Designing a minibinder against a Nocardia DUF6841 protein

The target is a DUF6841 domain-containing protein from Nocardia, and the binder is a helical minibinder of 91 residues. All structures and binding outcomes described here are computed, not measured.

Target sequence: MNTSSTTELTTQISRWYESYLEALPGLLTGDLPTLFDYFAVPMLSVSSSGAVTLRNAAEVVNGYVTMFEAAHEAKRRRGVECGHTIRILNARAATISATWEWHDDDGNALAKIPYETLLADSGDGWRIVVITQLDPDLDAAVSPITLQSPSVRLGS

Starting design: SKEERKEKDKALLEAILRIYKEGDEDEKRTLKELVEKAKKEEGVSEEDAEKVKKLFARYGAPEDTVFSALENLKDLRILVEVVIRRVEKLP

A model of the two together, with the target as the first chain:
Amino acid sequence: MNTSSTTELTTQISRWYESYLEALPGLLTGDLPTLFDYFAVPMLSVSSSGAVTLRNAAEVVNGYVTMFEAAHEAKRRRGVECGHTIRILNARAATISATWEWHDDDGNALAKIPYETLLADSGDGWRIVVITQLDPDLDAAVSPITLQSPSVRLGS
Amino acid sequence: SKEERKEKDKALLEAILRIYKEGDEDEKRTLKELVEKAKKEEGVSEEDAEKVKKLFARYGAPEDTVFSALENLKDLRILVEVVIRRVEKLP
Repeated sequence: MNTSSTTELTTQISRWYESYLEALPGLLTGDLPTLFDYFAVPMLSVSSSGAVTLRNAAEVVNGYVTMFEAAHEAKRRRGVECGHTIRILNARAATISATWEWHDDDGNALAKIPYETLLADSGDGWRIVVITQLDPDLDAAVSPITLQSPSVRLGS
Repeated sequence: SKEERKEKDKALLEAILRIYKEGDEDEKRTLKELVEKAKKEEGVSEEDAEKVKKLFARYGAPEDTVFSALENLKDLRILVEVVIRRVEKLP
């Protein structure tokens, strides 16, 4: 990348994500206009239940509130970000892999959900264009990660 | 443009939120009547359109933003209903 290094782009995405995390408590409690600073119109939402295209602003807001209503019914009141990884795809696209732990009002952990988000910059700044909720049971069923350090010698 | 569209969407949504949270009973009724007309696939008279434009302007939505929203009454209905659901059902 001649005009923007991977390091520079990673810094941009990190700052975008920090801004998103700062806005998220308001988004989760009904600061609906702020959605358009972080979510694209149109966008795609994907889960094991299917893919939903949100084609205009009304559909994006309705999709968000519907998801928020479902979370509220499930007693998920707070989210704690447990870690994330940024991957730069090109100068206009990046992914953020993040795991969120959802808590009730008493602080009990109810769910731990990994998400994959695709960010794009279409000329008006970075926005989420795809959000994918991963199935943690599917990751557990695939295989455990076996760690090996073949390039490091630790003995005498 | 995308930026112009985004600003219009934000202004419209903010006005709906403020009307429902801060508005008097007549103002809230105007929004509810608009939703009912949209459900019945009825048009909005010129007089009702002016009433809606004045209401939204009081809450910060420019006339051209409201005009565009009135041309797409189905989407405006969804936004108003979503705000009502959020305010009434969630803390």

The starting design meets the target with helices 1 and 5. On helix 1, binder Leu13 rests on a hydrophobic patch formed by target Leu32, Pro33, Phe36 and Val61, with binder Asp9 and Leu17 on either side. Binder Lys6 and Lys10 form salt bridges with target Asp37. On helix 5, binder Asp75, Ile78, Leu79 and Val82 lie along the target helix that carries Ala58, Val61, Asn62 and Val65. Farther along, binder Arg85 pairs with target Glu69, binder Arg86 reaches the backbone of target Thr29, and binder Leu90 leans on target Phe68 and His72.

Candidate 1. The changes p.Asp9Asn and p.Asp75Glu together give a large predicted regression from the starting design. Binder Asp9 starts out against target Phe36 and Ala57, and binder Asp75 against target Ala58. Both changes look mild, since one removes a charge and the other adds a methylene group, yet the altered binder cannot be placed reliably on the target. With no new contacts to inspect, neither change can be singled out, and both are dropped.

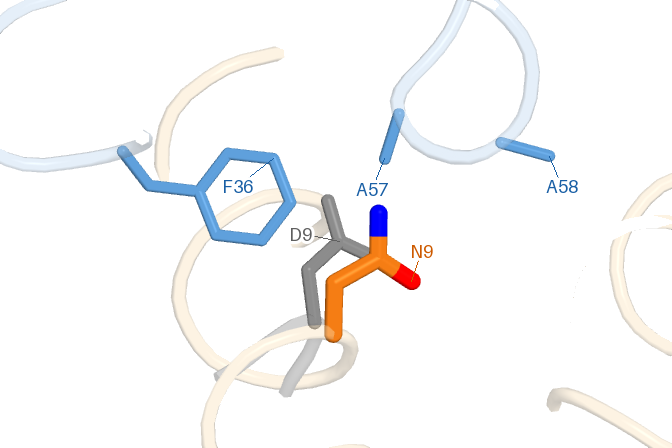
Binder p.Asp9Asn, overlaid on the earlier pose near target Phe36, Ala57 and Ala58, with the old side chain gray, the new one orange and target residues blue. Dashes in these pictures mark polar contacts in a single prediction; some don't hold up in repeat predictions, and the text doesn't count them.

Candidate 2. The computed outcome for p.Leu79Ser, compared with the starting design, is a large loss. Binder Leu79, on helix 5, covers target Ala58 and Val61, whereas the serine version finds no convincing way to dock. A small hydroxyl group is probably a poor substitute for leucine against these nonpolar side chains. Leu79 stays.

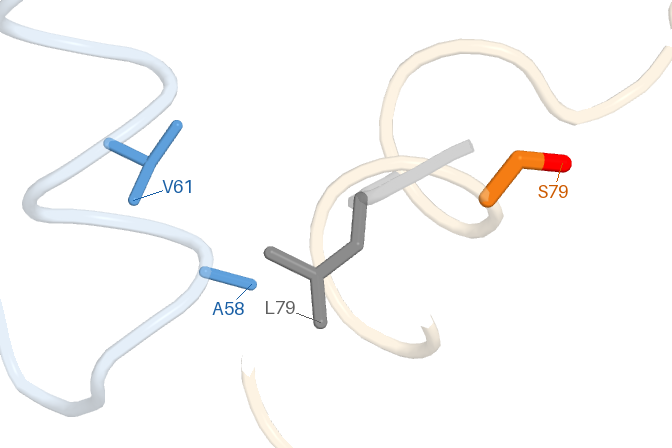
Binder p.Leu79Ser beside target Ala58 and Val61.

Candidate 3. Combining p.Lys6Ala and p.Asp9Glu makes predicted binding much weaker. Both original helix 1 residues touch target Phe36, and binder Lys6 also pairs with target Asp37, although it lies near the like charge of target Arg127. After the changes, the binder's position is uncertain. Losing a salt bridge while lengthening a nearby acid could be costly next to target Asp37, but the effects cannot be separated. Neither change is kept.

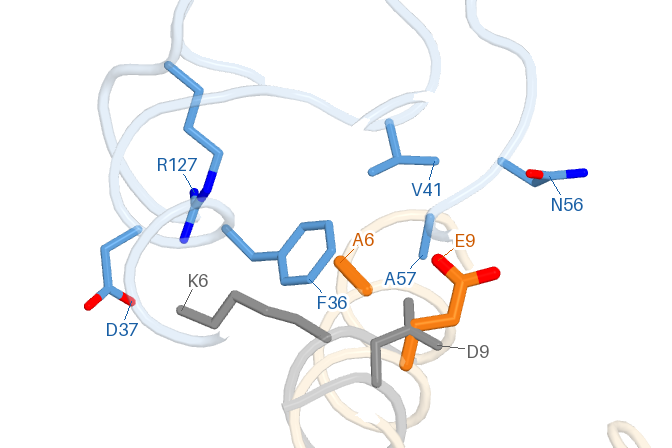
Binder p.Lys6Ala and p.Asp9Glu among target residues including Phe36, Asp37, Ala57 and Arg127.

Candidate 4. With p.Lys89Leu, modelled binding is preserved at about the starting level. Binder Lys89, at the end of helix 5, only grazes target Glu69 and His72. Leucine settles against those residues and target Phe68, while binder Arg86 picks up contact with target Leu32. The extra packing brings no clear benefit, so a fuller set of contacts need not mean a better design. Lys89 stays.

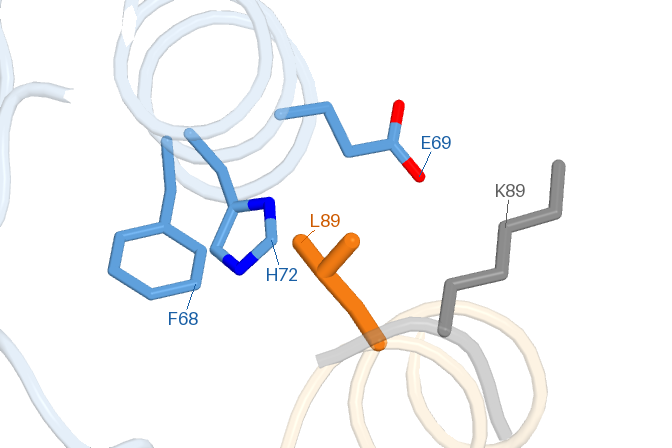
Binder p.Lys89Leu next to target Phe68, Glu69 and His72.

Candidate 5. According to the model, the pair p.Asp75Leu and p.Val82Asn likely diminishes binding a great deal. On helix 5, binder Asp75 originally touches target Ala58, and binder Val82 fits against target Val61, Asn62 and Val65. No dependable complex emerges for the variant. Burying a polar amide between the target's valines may be the trouble, though the leucine could also contribute. The starting design remains the best design so far.

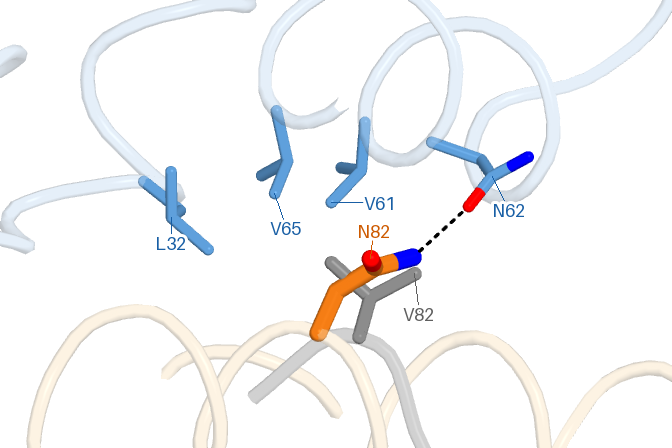
Binder p.Val82Asn with target Leu32, Val61, Asn62 and Val65.

Candidate 6. The changes p.Lys6Arg and p.Leu90Met give a predicted improvement on the starting design. Binder Arg6 keeps the contact with target Phe36 but forms its salt bridge with target Asp124 instead of Asp37. It also lies against target Arg127, despite their shared positive charge. In the binder's tail, Met90 retains leucine's contacts with target Phe68 and His72 and adds Glu69. Arginine's reach and flat guanidinium group may suit its site, and methionine's flexibility may help the tail fit, but the credit belongs to the pair. Both are carried forward.

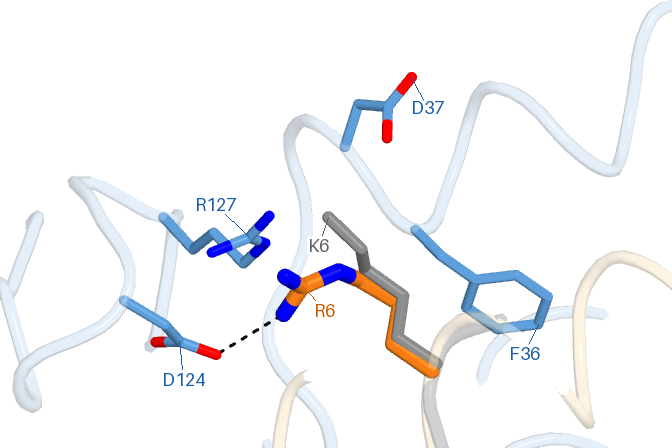
Binder p.Lys6Arg amid target Phe36, Asp37, Asp124 and Arg127.

Candidate 7. The expected outcome for p.Leu79Val, against the best design so far, is a loss. Binder Leu79 spans target Ala58 and Val61, while the shorter valine reaches only Ala58. Taken with the serine in candidate 2, this suggests that the position needs length as well as nonpolar character. Valine's lower preference for helices may add to the cost. Leu79 is retained.

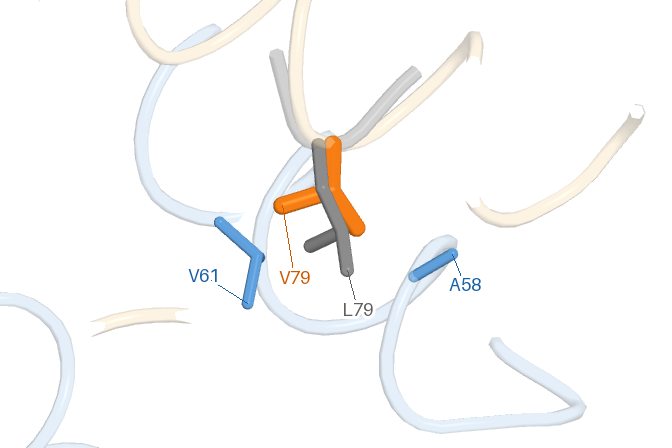
Binder p.Leu79Val facing target Ala58 and Val61.

Candidate 8. Together, p.Asp9Glu and p.Val82Pro make computed binding far weaker. Beforehand, binder Asp9 meets target Phe36 and Ala57, and binder Val82 meets target Val61, Asn62 and Val65. Afterward there is no trustworthy arrangement to examine. Proline lacks the backbone NH that a helix uses for hydrogen bonding, so it may distort helix 5. However, Glu9 also appears in candidate 3 and cannot be cleared of blame. Both changes are discarded.

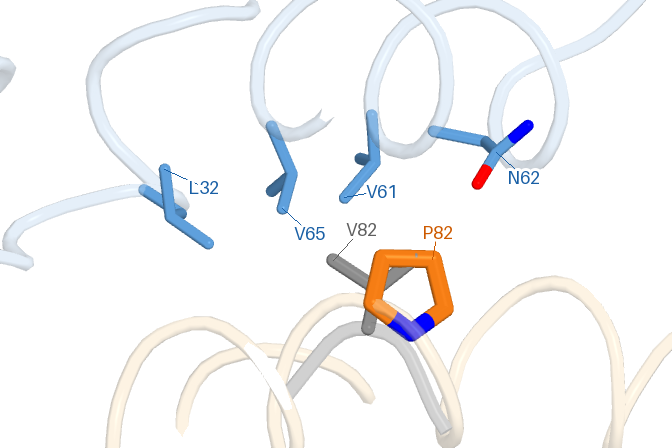
Binder p.Val82Pro near target Leu32, Val61, Asn62 and Val65.

Candidate 9. With p.Glu3Lys, predicted binding is essentially preserved. Binder Glu3, near the start of helix 1, only brushes target Asp124, and lysine does the same. Reversing the charge near an acid might seem useful, but this side chain is probably too peripheral for it to matter. Glu3 stays.

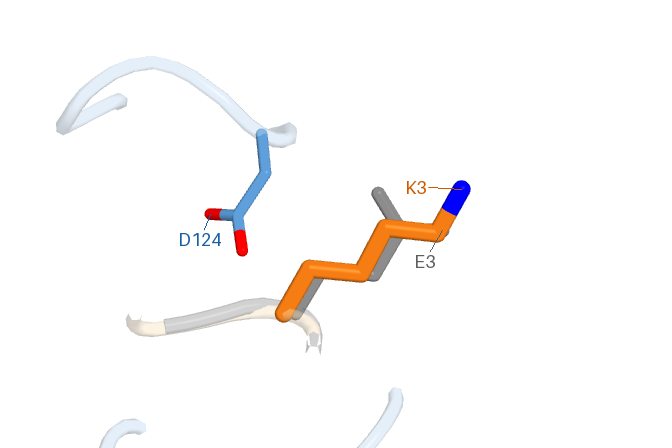
Binder p.Glu3Lys and target Asp124.

Candidate 10. By the model's account, p.Asp9Asn alone likely diminishes binding sharply. Binder Asp9 sits against target Phe36 and Ala57, and the asparagine version has no well-defined position on the target. Here the loss can be assigned to a single change, but the contacts do not explain it: the side chains are similar in size, and aspartate has no salt bridge with the target to lose. Candidate 6 remains the best design so far.

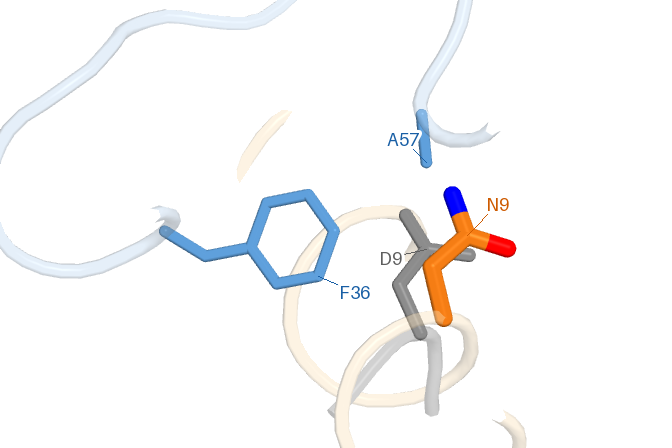
Binder p.Asp9Asn, superimposed on the earlier pose, with target Phe36 and Ala57.

Candidate 11. The change p.Leu13Val shows no clear predicted difference from the best design so far. Binder Val13 keeps leucine's contacts with target Leu32, Pro33 and Phe36 but falls short of Val61. On helix 5, binder Val83, Arg85 and Arg86 gain packing against target Leu32, Glu69 and Val65, respectively. Meanwhile, binder Asp75 leaves target Ala58, and binder Arg85 loses its hydrogen bond to target Thr66. These shifts may roughly cancel. Leu13 is kept.

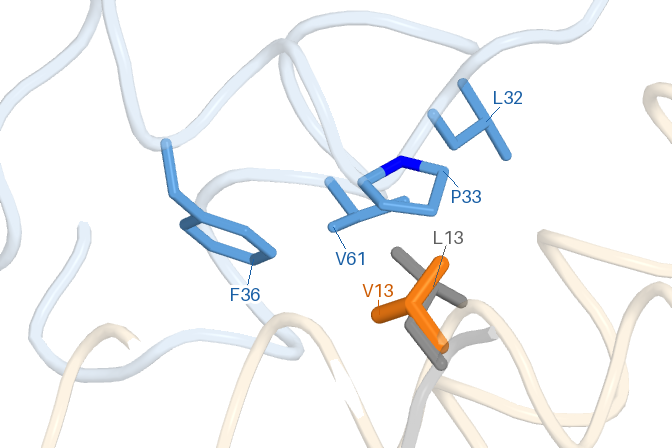
Binder p.Leu13Val over target Leu32, Pro33, Phe36 and Val61.

Candidate 12. The modelled outcome for p.Met90Ser, relative to the best design so far, is a wash. Binder Met90 lies on target Phe68, Glu69 and His72, whereas serine makes no lasting contact. Binder Arg85 also loses its hydrogen bond to target Thr66, and binder Arg86 its packing against target Thr29. The tail side chain therefore seems to contribute little, which hints, without proving it, that Arg6 matters more in candidate 6. Met90 stays.

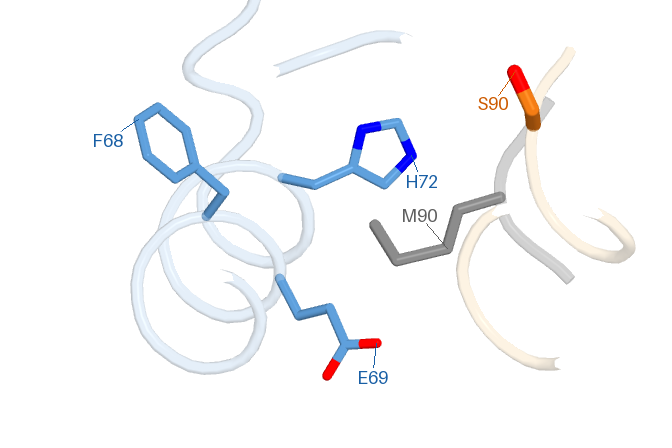
Binder p.Met90Ser near target Phe68, Glu69 and His72.

Candidate 13. Pairing p.Leu13Arg with p.Arg86Gly makes expected binding much weaker. In the best design so far, binder Leu13 occupies the hydrophobic patch, while binder Arg86 hydrogen-bonds to the backbone of target Leu28 and touches target Thr29, Gly30 and Phe68. The variant yields no credible complex. Either change could be responsible, since one puts a charge against a nonpolar surface and the other removes a well-connected side chain and may loosen helix 5. Neither is adopted.

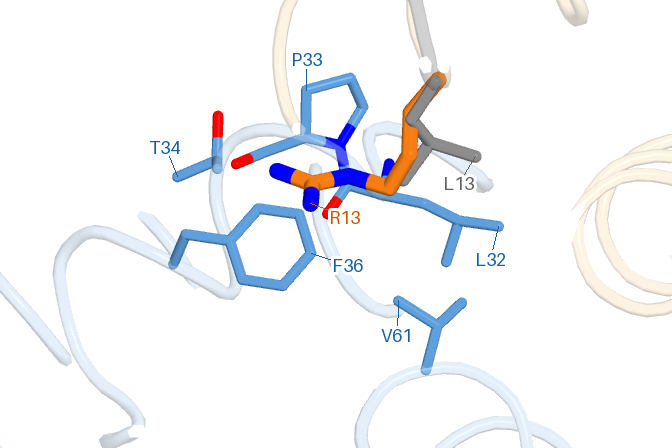
Binder p.Leu13Arg, laid over the earlier pose, with target Leu32, Pro33, Thr34, Phe36 and Val61.

Candidate 14. With p.Lys2Arg, computed binding is roughly preserved. Binder Lys2, at the tip of helix 1, hydrogen-bonds to target Ser122, and arginine bonds to that residue's backbone. Elsewhere, binder Arg86 loses contact with target Phe68. Either long, positive side chain appears adequate at this edge of the interface, and Lys2 remains.

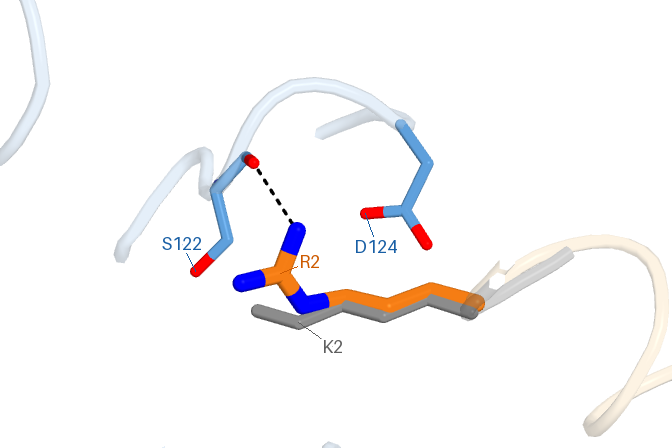
Binder p.Lys2Arg beside target Ser122 and Asp124.

Candidate 15. The model indicates that p.Asp9Asn with p.Val82Ala likely enhances binding. Binder Asn9 touches target Phe36 and Ala57, just as aspartate does. Binder Ala82 keeps target Asn62 and Val65 but gives up Val61. Binder Arg85 and Arg86 both gain contact with target Val65, Arg85 also packs against target Glu69, and binder Asp75 leaves target Ala58. Candidate 10 differs from this one only at position 82, so alanine is what turns a large predicted loss into a gain when Asn9 is present. Perhaps the smaller side chain lets helix 5 settle closer. Alanine is not tested with Asp9, so whether Asn9 helps is unknown. Both changes are carried forward.

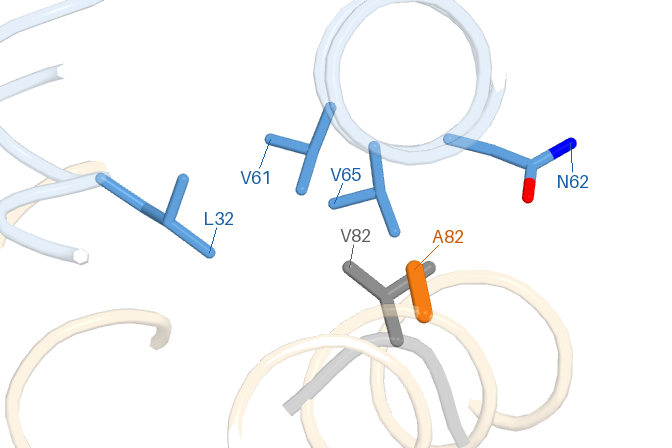
Binder p.Val82Ala opposite target Leu32, Val61, Asn62 and Val65.

Candidate 16. The changes p.Leu13Tyr and p.Glu14Lys give a large predicted regression from the best design so far. In that design, binder Leu13 rests on target Leu32, Pro33 and Phe36, and binder Glu14 just skims Pro33. The variant cannot be positioned with any certainty. Tyrosine may be too bulky or polar for a site that accepts leucine and valine, although the neighboring charge reversal could matter too. Both are dropped.

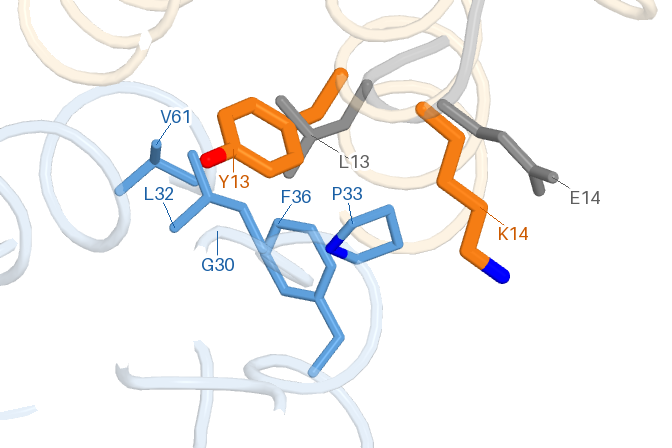
Binder p.Leu13Tyr and p.Glu14Lys, overlaid on the earlier pose, with target Gly30, Leu32, Pro33, Phe36 and Val61.

Candidate 17. The predicted outcome for p.Arg86Tyr, compared with the best design so far, is a gain. Binder Arg86 hydrogen-bonds to the backbone of target Leu28 and Thr29 and lies against Thr29, Leu32, Val65 and Phe68. Tyrosine bonds instead to the backbone of target Leu27 and Gly30, touches Gly30, and keeps Leu32, Val65 and Phe68. Binder Glu14 gains contact with target Pro33, and binder Lys89 with target Phe68 and His72, while binder Leu17 loses target Leu32. An aromatic ring probably suits these nonpolar surroundings better than a charged group, and its hydroxyl can still engage the backbone. The change is kept.

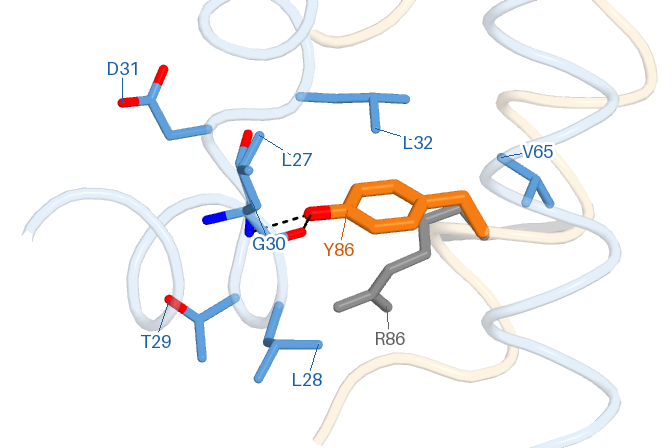
Binder p.Arg86Tyr with target Leu27 through Leu32 and Val65.

The best design overall is candidate 17, which carries p.Lys6Arg, p.Asp9Asn, p.Val82Ala, p.Arg86Tyr and p.Leu90Met. It is predicted to bind far better than the starting design, and its interface is modelled with confidence.

Final design: SKEERREKNKALLEAILRIYKEGDEDEKRTLKELVEKAKKEEGVSEEDAEKVKKLFARYGAPEDTVFSALENLKDLRILVEAVIRYVEKMP

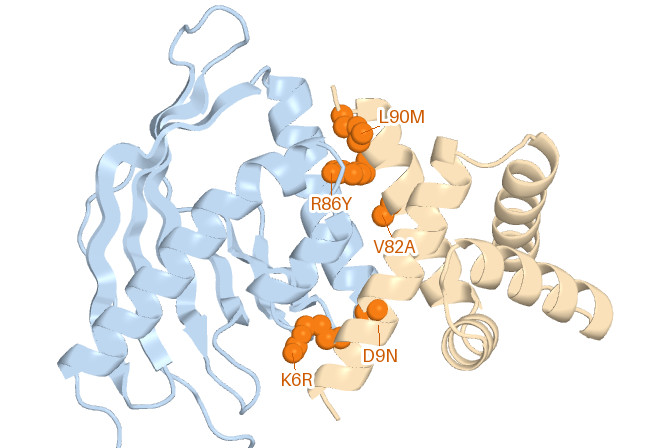
The whole final complex, with the target pale blue, the binder pale orange and side chains that differ from the start as orange spheres.

The predictions favor a binder whose helices 1 and 5 cover the target's nonpolar surface around Leu32, Pro33, Phe36, Ala58, Val61 and Val65. Binder position 79 favors leucine over valine or serine, and position 13 accepts leucine or valine. Position 82 favors a small alanine, at least alongside Asn9, and Asn9 fares well only with that alanine. Position 86 favors tyrosine, which combines nonpolar packing with hydrogen bonding to the target backbone.

Around this core, the favored design pairs binder Arg6, Lys10 and Arg85 with target Asp124, Asp37 and Glu69, respectively, although Lys10 and Arg85 are never varied. The single changes tried at binder positions 2, 3, 89 and 90 make little predicted difference. The predictions argue against shortening binder Leu79 or introducing Asn9 while Val82 remains. More tentatively, because these appear only in paired changes, they disfavor glutamate at 9, arginine or tyrosine at 13, asparagine or proline at 82, and stripping away the side chain at 6 or 86.